Substitutions in an antibody Fv against an RsbRD N-terminal domain protein

The target is a Chlorobiaceae protein annotated as containing the N-terminal domain of the RsbT co-antagonist RsbRD. The binder is an antibody Fv, whose heavy (HC) and light (LC) chains are each numbered sequentially.

Target sequence: MSKTWERVIQENRKDILQRWHERGLGLFAEKMSAGTPVGEALADGMGMILDGFGDGGETCREGVNRLARILAVHPFRPSRSMSLFRELQTILFESASPGADRELCRERIEQITFDAFDSFMEHRELIYKLKVEESRSQMHMLLRRAGT

Starting design: VH: EVQLQESGPSLVKPSQTLSLTCSVTGDSLTRKHPSWIRKFPGNKLEYMGYINYSGSANYHPSLKSRISITRDTSKNQHYLQLSSVTTEDTATYYCANNNGTYWGEGTLVTVSA VL: DIVLTQSPATLSVTPGDSVSLSCRASQSVKYDLHWYQQKSHESPRLLIKYASELHSGIPSRFSGSGSGTDFTLSINSVETEDFGMYFCQQMYTPNVTFGGGTKLEIK

Computed backbone of the complex, before any changes:
């Protein structure tokens, strides 16, 4: 089953990755180049998701976590961030020959999207905890300087 | 914007080979699986076949012995050849991408002595 | 081959009516069922993809439903530009097939 989508991805890997990467770069308000550290990190995570798409093993899960981390540290709406995975579905459907099991692909994308949402929220919570800790430290310093 | 255009003869004699060209602009053939569809008199549609990214083709079983779909990625064109035509091959021929989002204008081919 | 049976063959309506067109597959095609419109002297135009997904630029009065073997195309408040042929297509198997079509005509 997953072997069919593995073949679609293997036969079209460069094109799928390029198109999906362009969609990811398009999330940024200003032009984001593929050659920046963020652009390269997006491509690396996307490649891992594509390489592990069929079985959903450790490679795919790591790719999802890497993308979720990048998405979480930027001021993107959660819904816009998750739509990136729906865009992958569109690209995959356009790349596949007739007879590919599209319902299976839809199910895999849904699972990846839910996993991405969980990971995204974990990263957002960590970021907010660190910001709260930083605010407490700054307030502590300001209160120390406020002598009477 | 993607555009597809069929070209070729509008009249072909029985027993000859029908040859059509689809020219694609606005996208690369390597990203789309070009396909050929024909519409018979009476509004019946038949999916003739496609060529995938790897260059492998899949054909309608009834046409398998006399159809060839090929491409030239450098010209962004793909081609239909249908050998040993009869009057029953009279139809409007379309090229399209495999997910049906882009269609050519269609070209009527009449097979007549 | 998967046979797609469309009914009715012809549907006569007055503009403003709401209609439903049926497509039945001889075996399950899951959600890999698509709807096209073809008006006189035009190429087919994709309306609905994957049973229920409205294609970009298609008016919202068109909708699709169903899965497996039974599918429906619905048109709410038919407009004069909607008259013409409607075809369903499955791409679940490599041997892609179309239905025989439903003609939507003015009453």
């Amino acid at each position: 089953m997953s072997k069919t989508w593995e073949r679609v991805i293997q036969e079209n890997r460069k094109d799928i990755l390029q198109r999906w990467h362009e969609r990811g770069l398009g999330l940024f308000a200003e032009k984001m180049s593929a050659g920046t550290p963020v652009g390269e990190a997006l491509a690396d995570g996307m490649g891992m998701i594509l390489d592990g798409f069929g079985d959903g093993g450790e490679t795919c899960r790591e790719g999802v976590n890497r993308l979720a981390r990048i998405l979480a540290v930027h001021p993107f709406r959660p819904s816009r961030s998750m739509s990136l995975f729906r865009e992958l579905q569109t690209i995959l459907f356009e790349s596949a020959s007739p007879g590919a099991d599209r319902e299976l692909c839809r199910e895999r994308i849904e699972q990846i999207t839910f996993d991405a949402f969980d990971s995204f929220m974990e990263h957002r919570e960590l970021i907010y905890k660190l910001k709260v800790e930083e605010s407490r430290s700054q307030m502590h310093m300001l209160l120390r300087r406020a002598g009477t | 914007e993607v555009q597809l255009q069929e070209s070729g003869p509008s009249l072909v004699k029985p027993s000859q080979t029908l040859s059509l060209t689809c020219s694609v602009t606005g996208d690369s053939l390597t990203r789309k699986h070009p396909s050929w569809i024909r519409k018979f008199p009476g509004n019946k549609l038949e999916y003739m076949g496609y060529i995938n990214y790897s260059g492998s083709a899949n054909y309608h079983p009834s046409l398998k012995s006399r159809i060839s779909i090929t491409r030239d990625t450098s010209k962004n064109q793909h081609y239909l050849q249908l050998s040993s035509v009869t009057t029953e091959d009279t139809a409007t021929y379309y090229c399209a991408n495999n997910n049906g989002t882009y269609w050519g204008e269609g070209t009527l081919v009449t097979v007549s002595a | 081959d998967i046979v797609l049976t469309q009914s009715p063959a012809t549907l006569s309506v007055t503009p403003g009516d709401s209609v439903s067109l049926s497509c039945r597959a001889s075996q399950s095609v899951k959600y890999d069922l698509h709807w096209y419109q073809q008006k006189s002297h035009e190429s087919p135009r994709l309306l609905i993809k994957y049973a229920s997904e409205l294609h970009s630029g298609i008016p919202s009065r068109f909708s699709g439903s169903g899965s497996g073997t039974d599918f429906t195309l619905s048109i709410n408040s038919v407009e004069t530009e909607d008259f013409g042929m409607y075809f369903c297509q499955q791409m679940y198997t490599p041997n892609v097939t179309f239905g025989g079509g439903t003609k939507l005509e003015i009453k």

The site comprises the target loop A96 to A100, the flanking helical residues F93, E94, S95, R102, E103 and R106, and a helical patch of E11, N12, D15 and R19. All structures and binding effects here are computed, not measured, and may be mistaken.

1. LC P94→L makes the modelled interaction weaker. The proline, in CDR-L3, rests against target G99, and its rigid ring may help shape the antibody loop. The candidate cannot be placed reliably on the target, so the leucine's contacts are unknown. Proline stays.

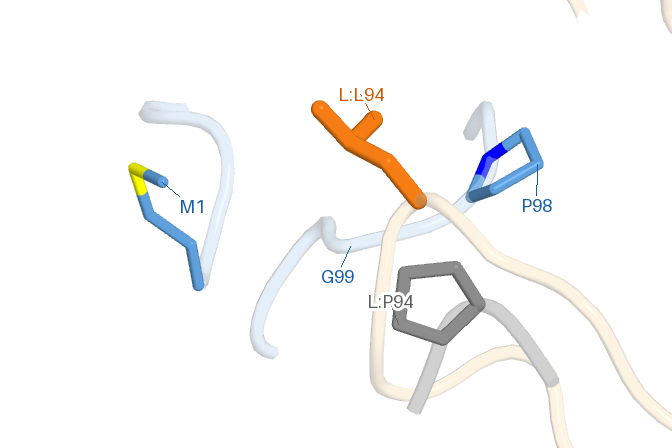
LC P94→L is shown with the old side chain in gray, the new one in orange, and target M1, P98 and G99 in blue. Only one of the repeated predictions is pictured each time, with dashes for its possible hydrogen bonds; the text follows the consensus of the predictions, so the two can differ.

2. With HC Y53→V + LC P94→M, the modelled interaction gets weaker. The pair removes both the CDR-H2 tyrosine that lies against target E11 and N12 and the proline beside target G99. The resulting complex is too uncertain to interpret, and neither substitution can be blamed alone. The starting design is retained.

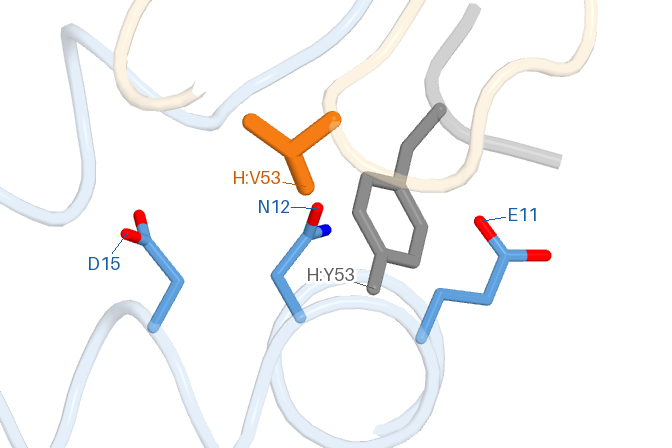
HC Y53→V is shown with target E11, N12 and D15.

3. LC Y31→R makes the modelled interaction much stronger. In CDR-L1, the tyrosine simply leans on target E103, whereas arginine forms a salt bridge with it. The arginine also lies against target R106, bringing two positive charges close, but attraction to the glutamate apparently outweighs that cost. This becomes the best design so far.

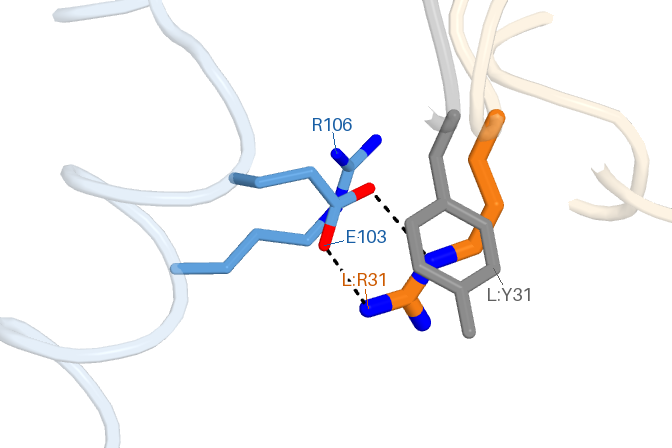
LC Y31→R is shown with target E103 and R106.

4. HC N52→D + HC N98→I gives a stronger modelled interaction. Position 52, in CDR-H2, only grazes target S97 with either residue. In CDR-H3, position 98 trades a hydrogen bond to the backbone of target A96 for contact with target P98, whose nonpolar ring plausibly suits isoleucine. HC Y53 gains a backbone hydrogen bond to target S97, while losses include the salt bridge from LC D32 to target R102. Both substitutions are carried forward, their separate contributions unknown.

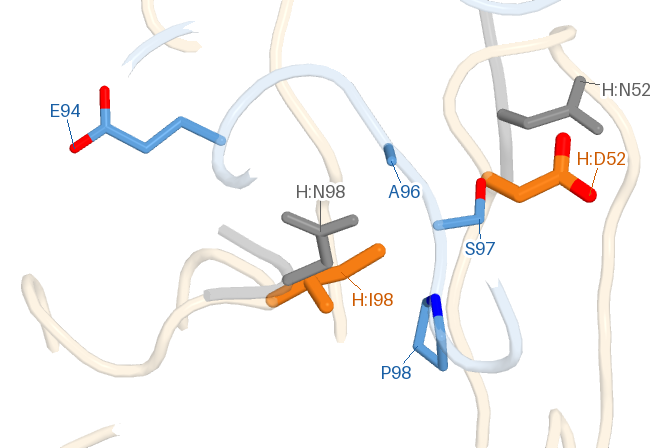
HC N52→D + HC N98→I is shown with target E94, A96, S97 and P98.

5. HC R31→S leaves the modelled interaction about the same. This CDR-H1 arginine pairs with target D15 in the starting design, but has no stable contact in the best design so far. Serine has none either, which may explain the indifference. Arginine stays.

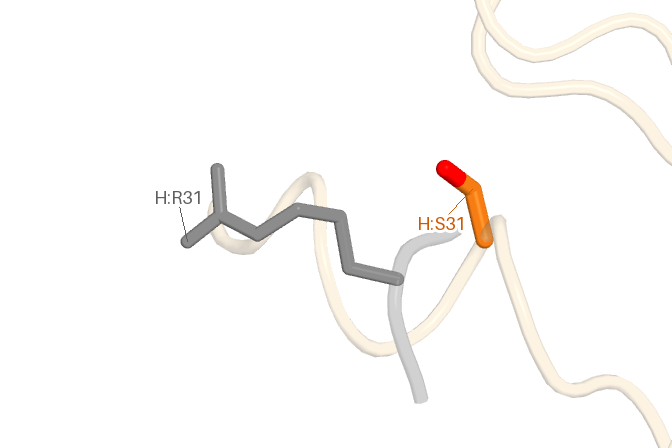
HC R31→S is shown with the old binder laid onto the new pose and no target residue near enough to draw.

6. After LC R31→N, the modelled interaction is essentially unchanged. Asparagine gives up the salt bridge to target E103, but also escapes the like charge of target R106. Meanwhile, HC K32 and HC H33 gain hydrogen bonds to target E11 and N12, respectively. These may compensate, suggesting that the bridge is not indispensable. Arginine is retained.

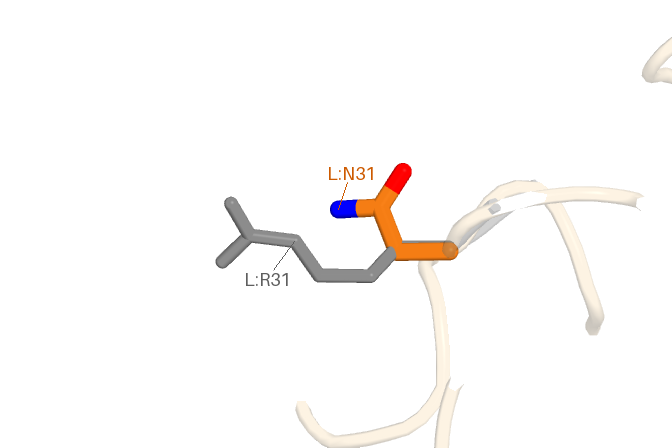
LC R31→N is shown with the old binder overlaid on the new pose and no target residue within drawing range.

7. HC S54→H has little effect on the modelled interaction. The CDR-H2 serine scarcely reaches target E11, while histidine touches and hydrogen-bonds to both target R7 and E11. The added contacts do not explain the flat outcome, although polar groups often gain little by exchanging water for a protein partner. Serine stays.

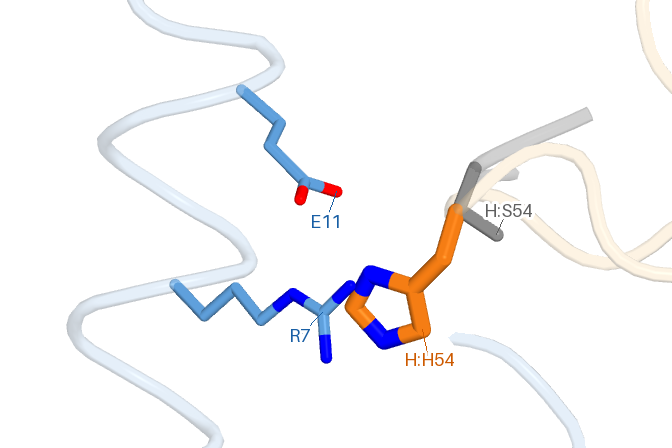
HC S54→H is shown with target R7 and E11.

8. With HC P34→W + LC M91→D, the modelled interaction gets stronger. In CDR-L3, aspartate preserves methionine's contact with target P98 and its backbone hydrogen bond with target G99. It adds a salt bridge and a backbone hydrogen bond to target R102. Charge pairing is a likely reason for the gain, but HC position 34, in CDR-H1, could act indirectly despite having no lasting target contact before or after. The candidate becomes the best design so far.

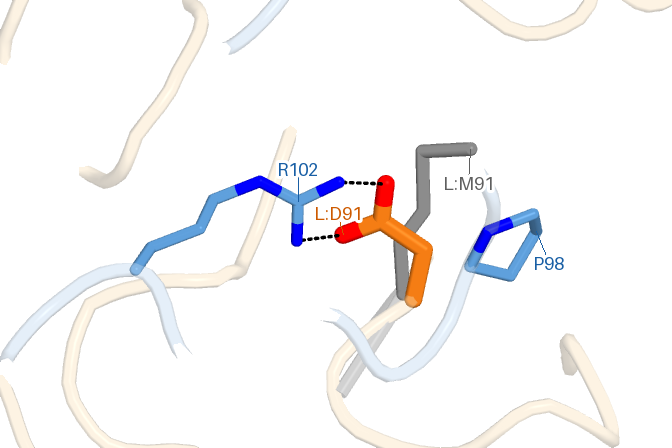
LC M91→D is shown with target P98 and R102.

9. LC K30→S + LC D91→M weakens the modelled interaction. Methionine keeps the contacts with target P98 and G99 but loses those with target R102. LC D32, which again bridges to that arginine in the best design so far, also loses its salt bridge. In CDR-L1, serine only brushes target E103, where lysine rested against it. Lost charge pairing is the likelier cause, though it is not isolated, and neither substitution is kept.

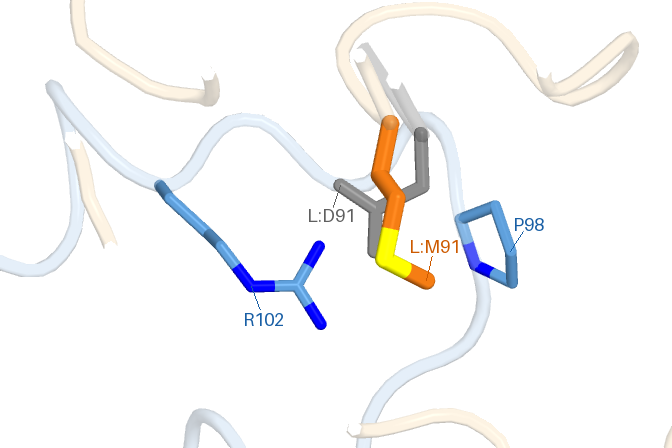
LC D91→M is shown with target P98 and R102.

10. HC G100→L + LC K30→S leaves the modelled interaction roughly level. Neither glycine nor leucine at this CDR-H3 position engages the target steadily, and serine replaces lysine's contact with target E103 by a hydrogen bond. New CDR-H1 contacts with target D15 and R19 may balance the loss of those between HC N99 and target E94. The pair is set aside.

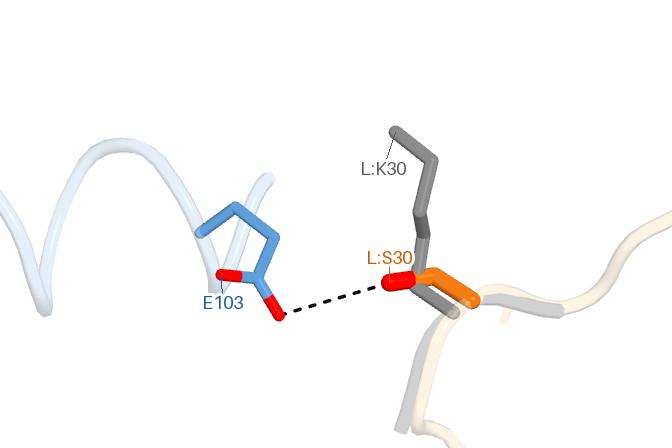
LC K30→S is shown with target E103.

11. HC A57→T + LC K30→S produces no clear change in the modelled interaction. Position 57, in CDR-H2, has no persistent contact with either side chain, and the serine again hydrogen-bonds to target E103. LC position 30 therefore seems not to need a positive charge. Neither substitution is adopted.

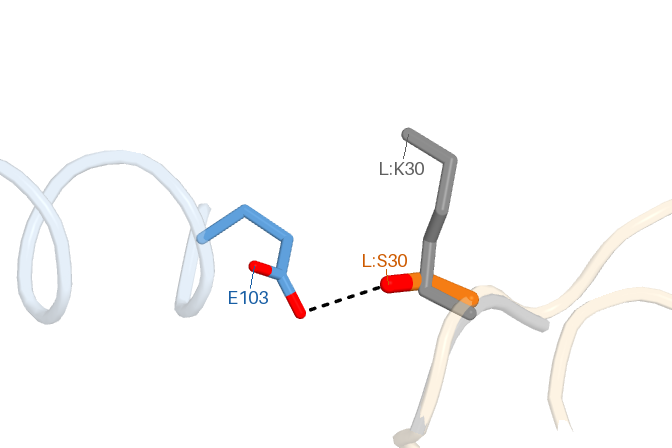
LC K30→S is drawn beside target E103.

12. With HC Y53→A, the modelled interaction holds about steady. Removing the ring sacrifices contact with target E11 and leaves only a glancing touch on target N12. The tyrosine thus appears to contribute little against this polar patch, which casts suspicion on the proline substitution in candidate 2, although valine need not behave like alanine. Tyrosine stays.

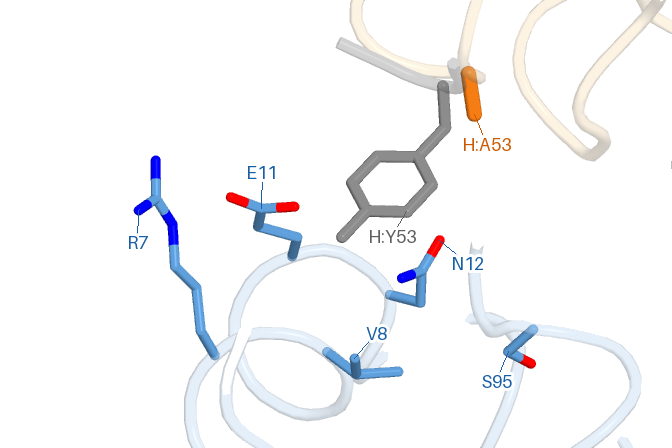
HC Y53→A is shown with target R7, V8, E11, N12 and S95.

13. HC K32→Q + LC D32→Q makes the modelled interaction much weaker. The first substitution removes a CDR-H1 positive charge near target R19, which would ordinarily relieve repulsion. The second, in CDR-L1, still touches target R102 but exchanges a salt bridge for a hydrogen bond to its backbone. LC D91 also loses some of its contacts with target P98 and R102. Disrupting the acidic pair around that arginine probably explains the decline, though the HC substitution may contribute. Both are discarded.

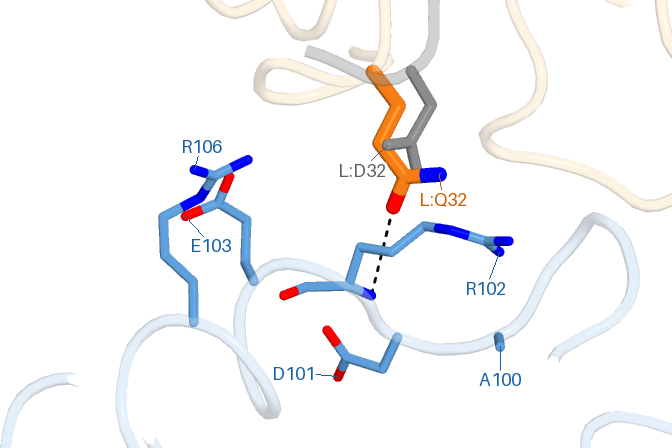
LC D32→Q is shown with target A100, D101, R102, E103 and R106.

14. HC G100→L on its own leaves the modelled interaction much as it was. Neither residue holds a contact with the target, and small gains elsewhere accompany the loss of the hydrogen bond from HC N99 to target E94. The position seems to tolerate bulk without using it, and glycine remains.

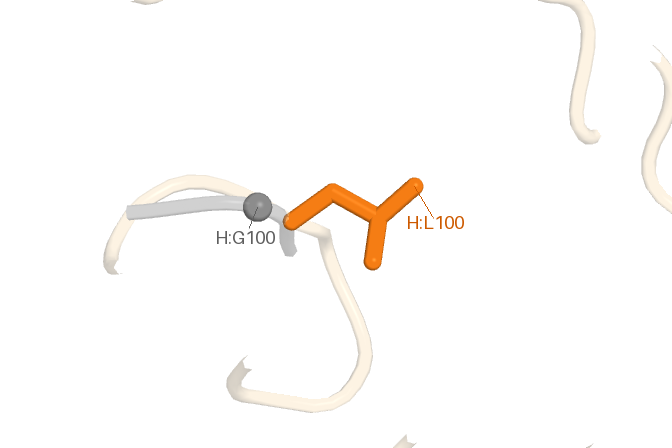
HC G100→L is shown with no target residue close enough to draw.

15. After LC R31→E + LC V96→I, the modelled interaction is far weaker. Glutamate replaces the salt bridge to target E103 with two neighbouring negative charges, while isoleucine, in CDR-L3, meets target P98 as valine does. Several HC contacts also disappear. Since neutral asparagine is tolerated at LC position 31, repulsion is a more plausible cause than the missing bridge alone, although the larger isoleucine cannot be cleared. The pair is dropped.

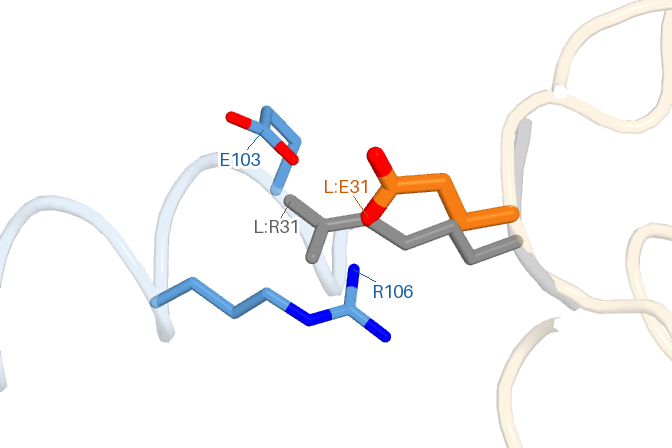
LC R31→E is shown with target E103 and R106.

16. HC Y53→A + LC K30→S yields a modelled interaction of similar strength. Alanine again surrenders most contact with target E11 and N12, and serine hydrogen-bonds to target E103. LC D91 loses its backbone hydrogen bond to target R102 but not its salt bridge. Both larger side chains appear dispensable even together, but the best design so far stands.

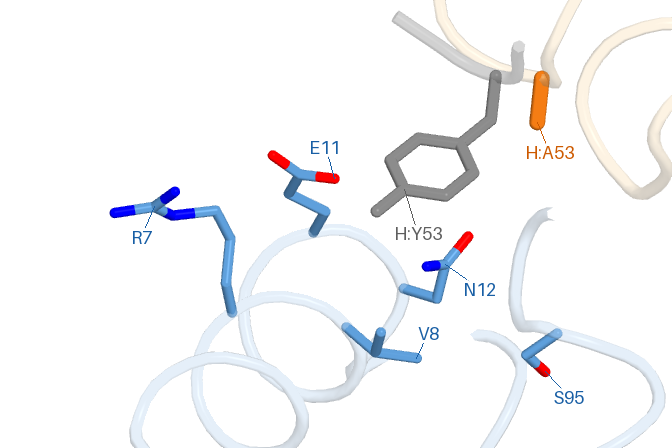
HC Y53→A is drawn among target R7, V8, E11, N12 and S95.

17. With HC Y50→W + HC Y53→W, the modelled interaction is about unchanged. The CDR-H2 tryptophans cover the same residues as the tyrosines: target S97 and P98 from position 50, and target E11 and N12 from position 53. Larger rings apparently fit without adding much, so the tyrosines stay.

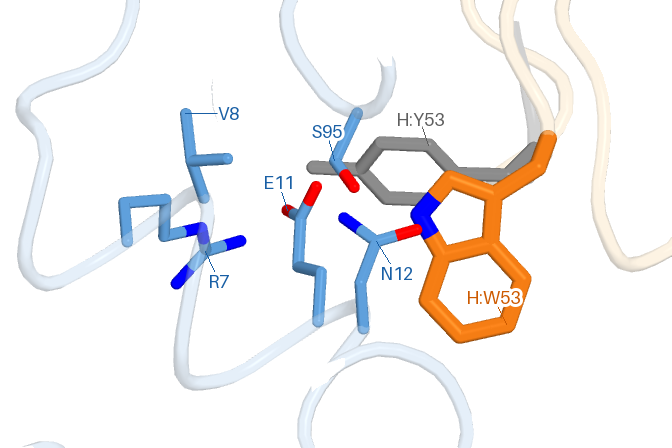
HC Y53→W is shown with target R7, V8, E11, N12 and S95.

The best design overall is candidate 8, whose modelled interaction is much stronger than that of the starting design. It carries HC P34→W + HC N52→D + HC N98→I + LC Y31→R + LC M91→D, and its interface is predicted with confidence.

Final design: VH: EVQLQESGPSLVKPSQTLSLTCSVTGDSLTRKHWSWIRKFPGNKLEYMGYIDYSGSANYHPSLKSRISITRDTSKNQHYLQLSSVTTEDTATYYCANINGTYWGEGTLVTVSA VL: DIVLTQSPATLSVTPGDSVSLSCRASQSVKRDLHWYQQKSHESPRLLIKYASELHSGIPSRFSGSGSGTDFTLSINSVETEDFGMYFCQQDYTPNVTFGGGTKLEIK

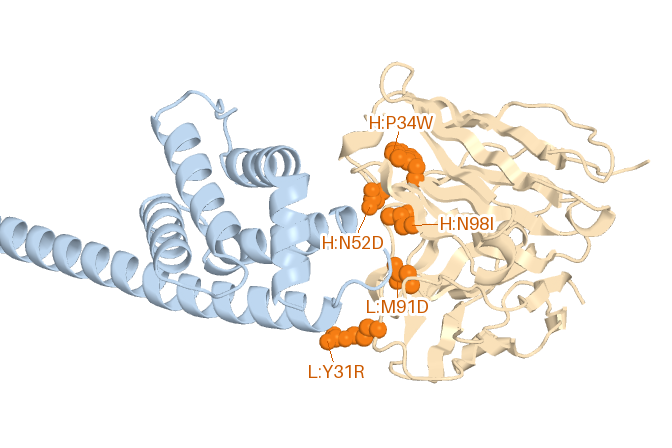
The final complex is shown with the target in pale blue, the binder in pale orange, and side chains that differ from the start as orange spheres.

The predictions favor a binder that matches the adjacent charges of target R102 and E103. Aspartates at LC 32 and LC 91 pair with R102, while arginine at LC 31 pairs with E103, although asparagine there does about as well. Around target P98, they favor aromatic or nonpolar side chains, supplied by HC Y50, HC I98 and LC V96, with LC P94 against target G99. Most of these preferences are inferred from paired substitutions.

Extra contact near target E11 and N12 brings no clear predicted benefit, and HC 53, HC 100 and LC 30 accept side chains of quite different sizes. The changes to avoid, on this evidence, are placing a negative charge at LC 31, neutralizing either aspartate beside target R102, and replacing LC P94 with a larger, flexible hydrophobic residue.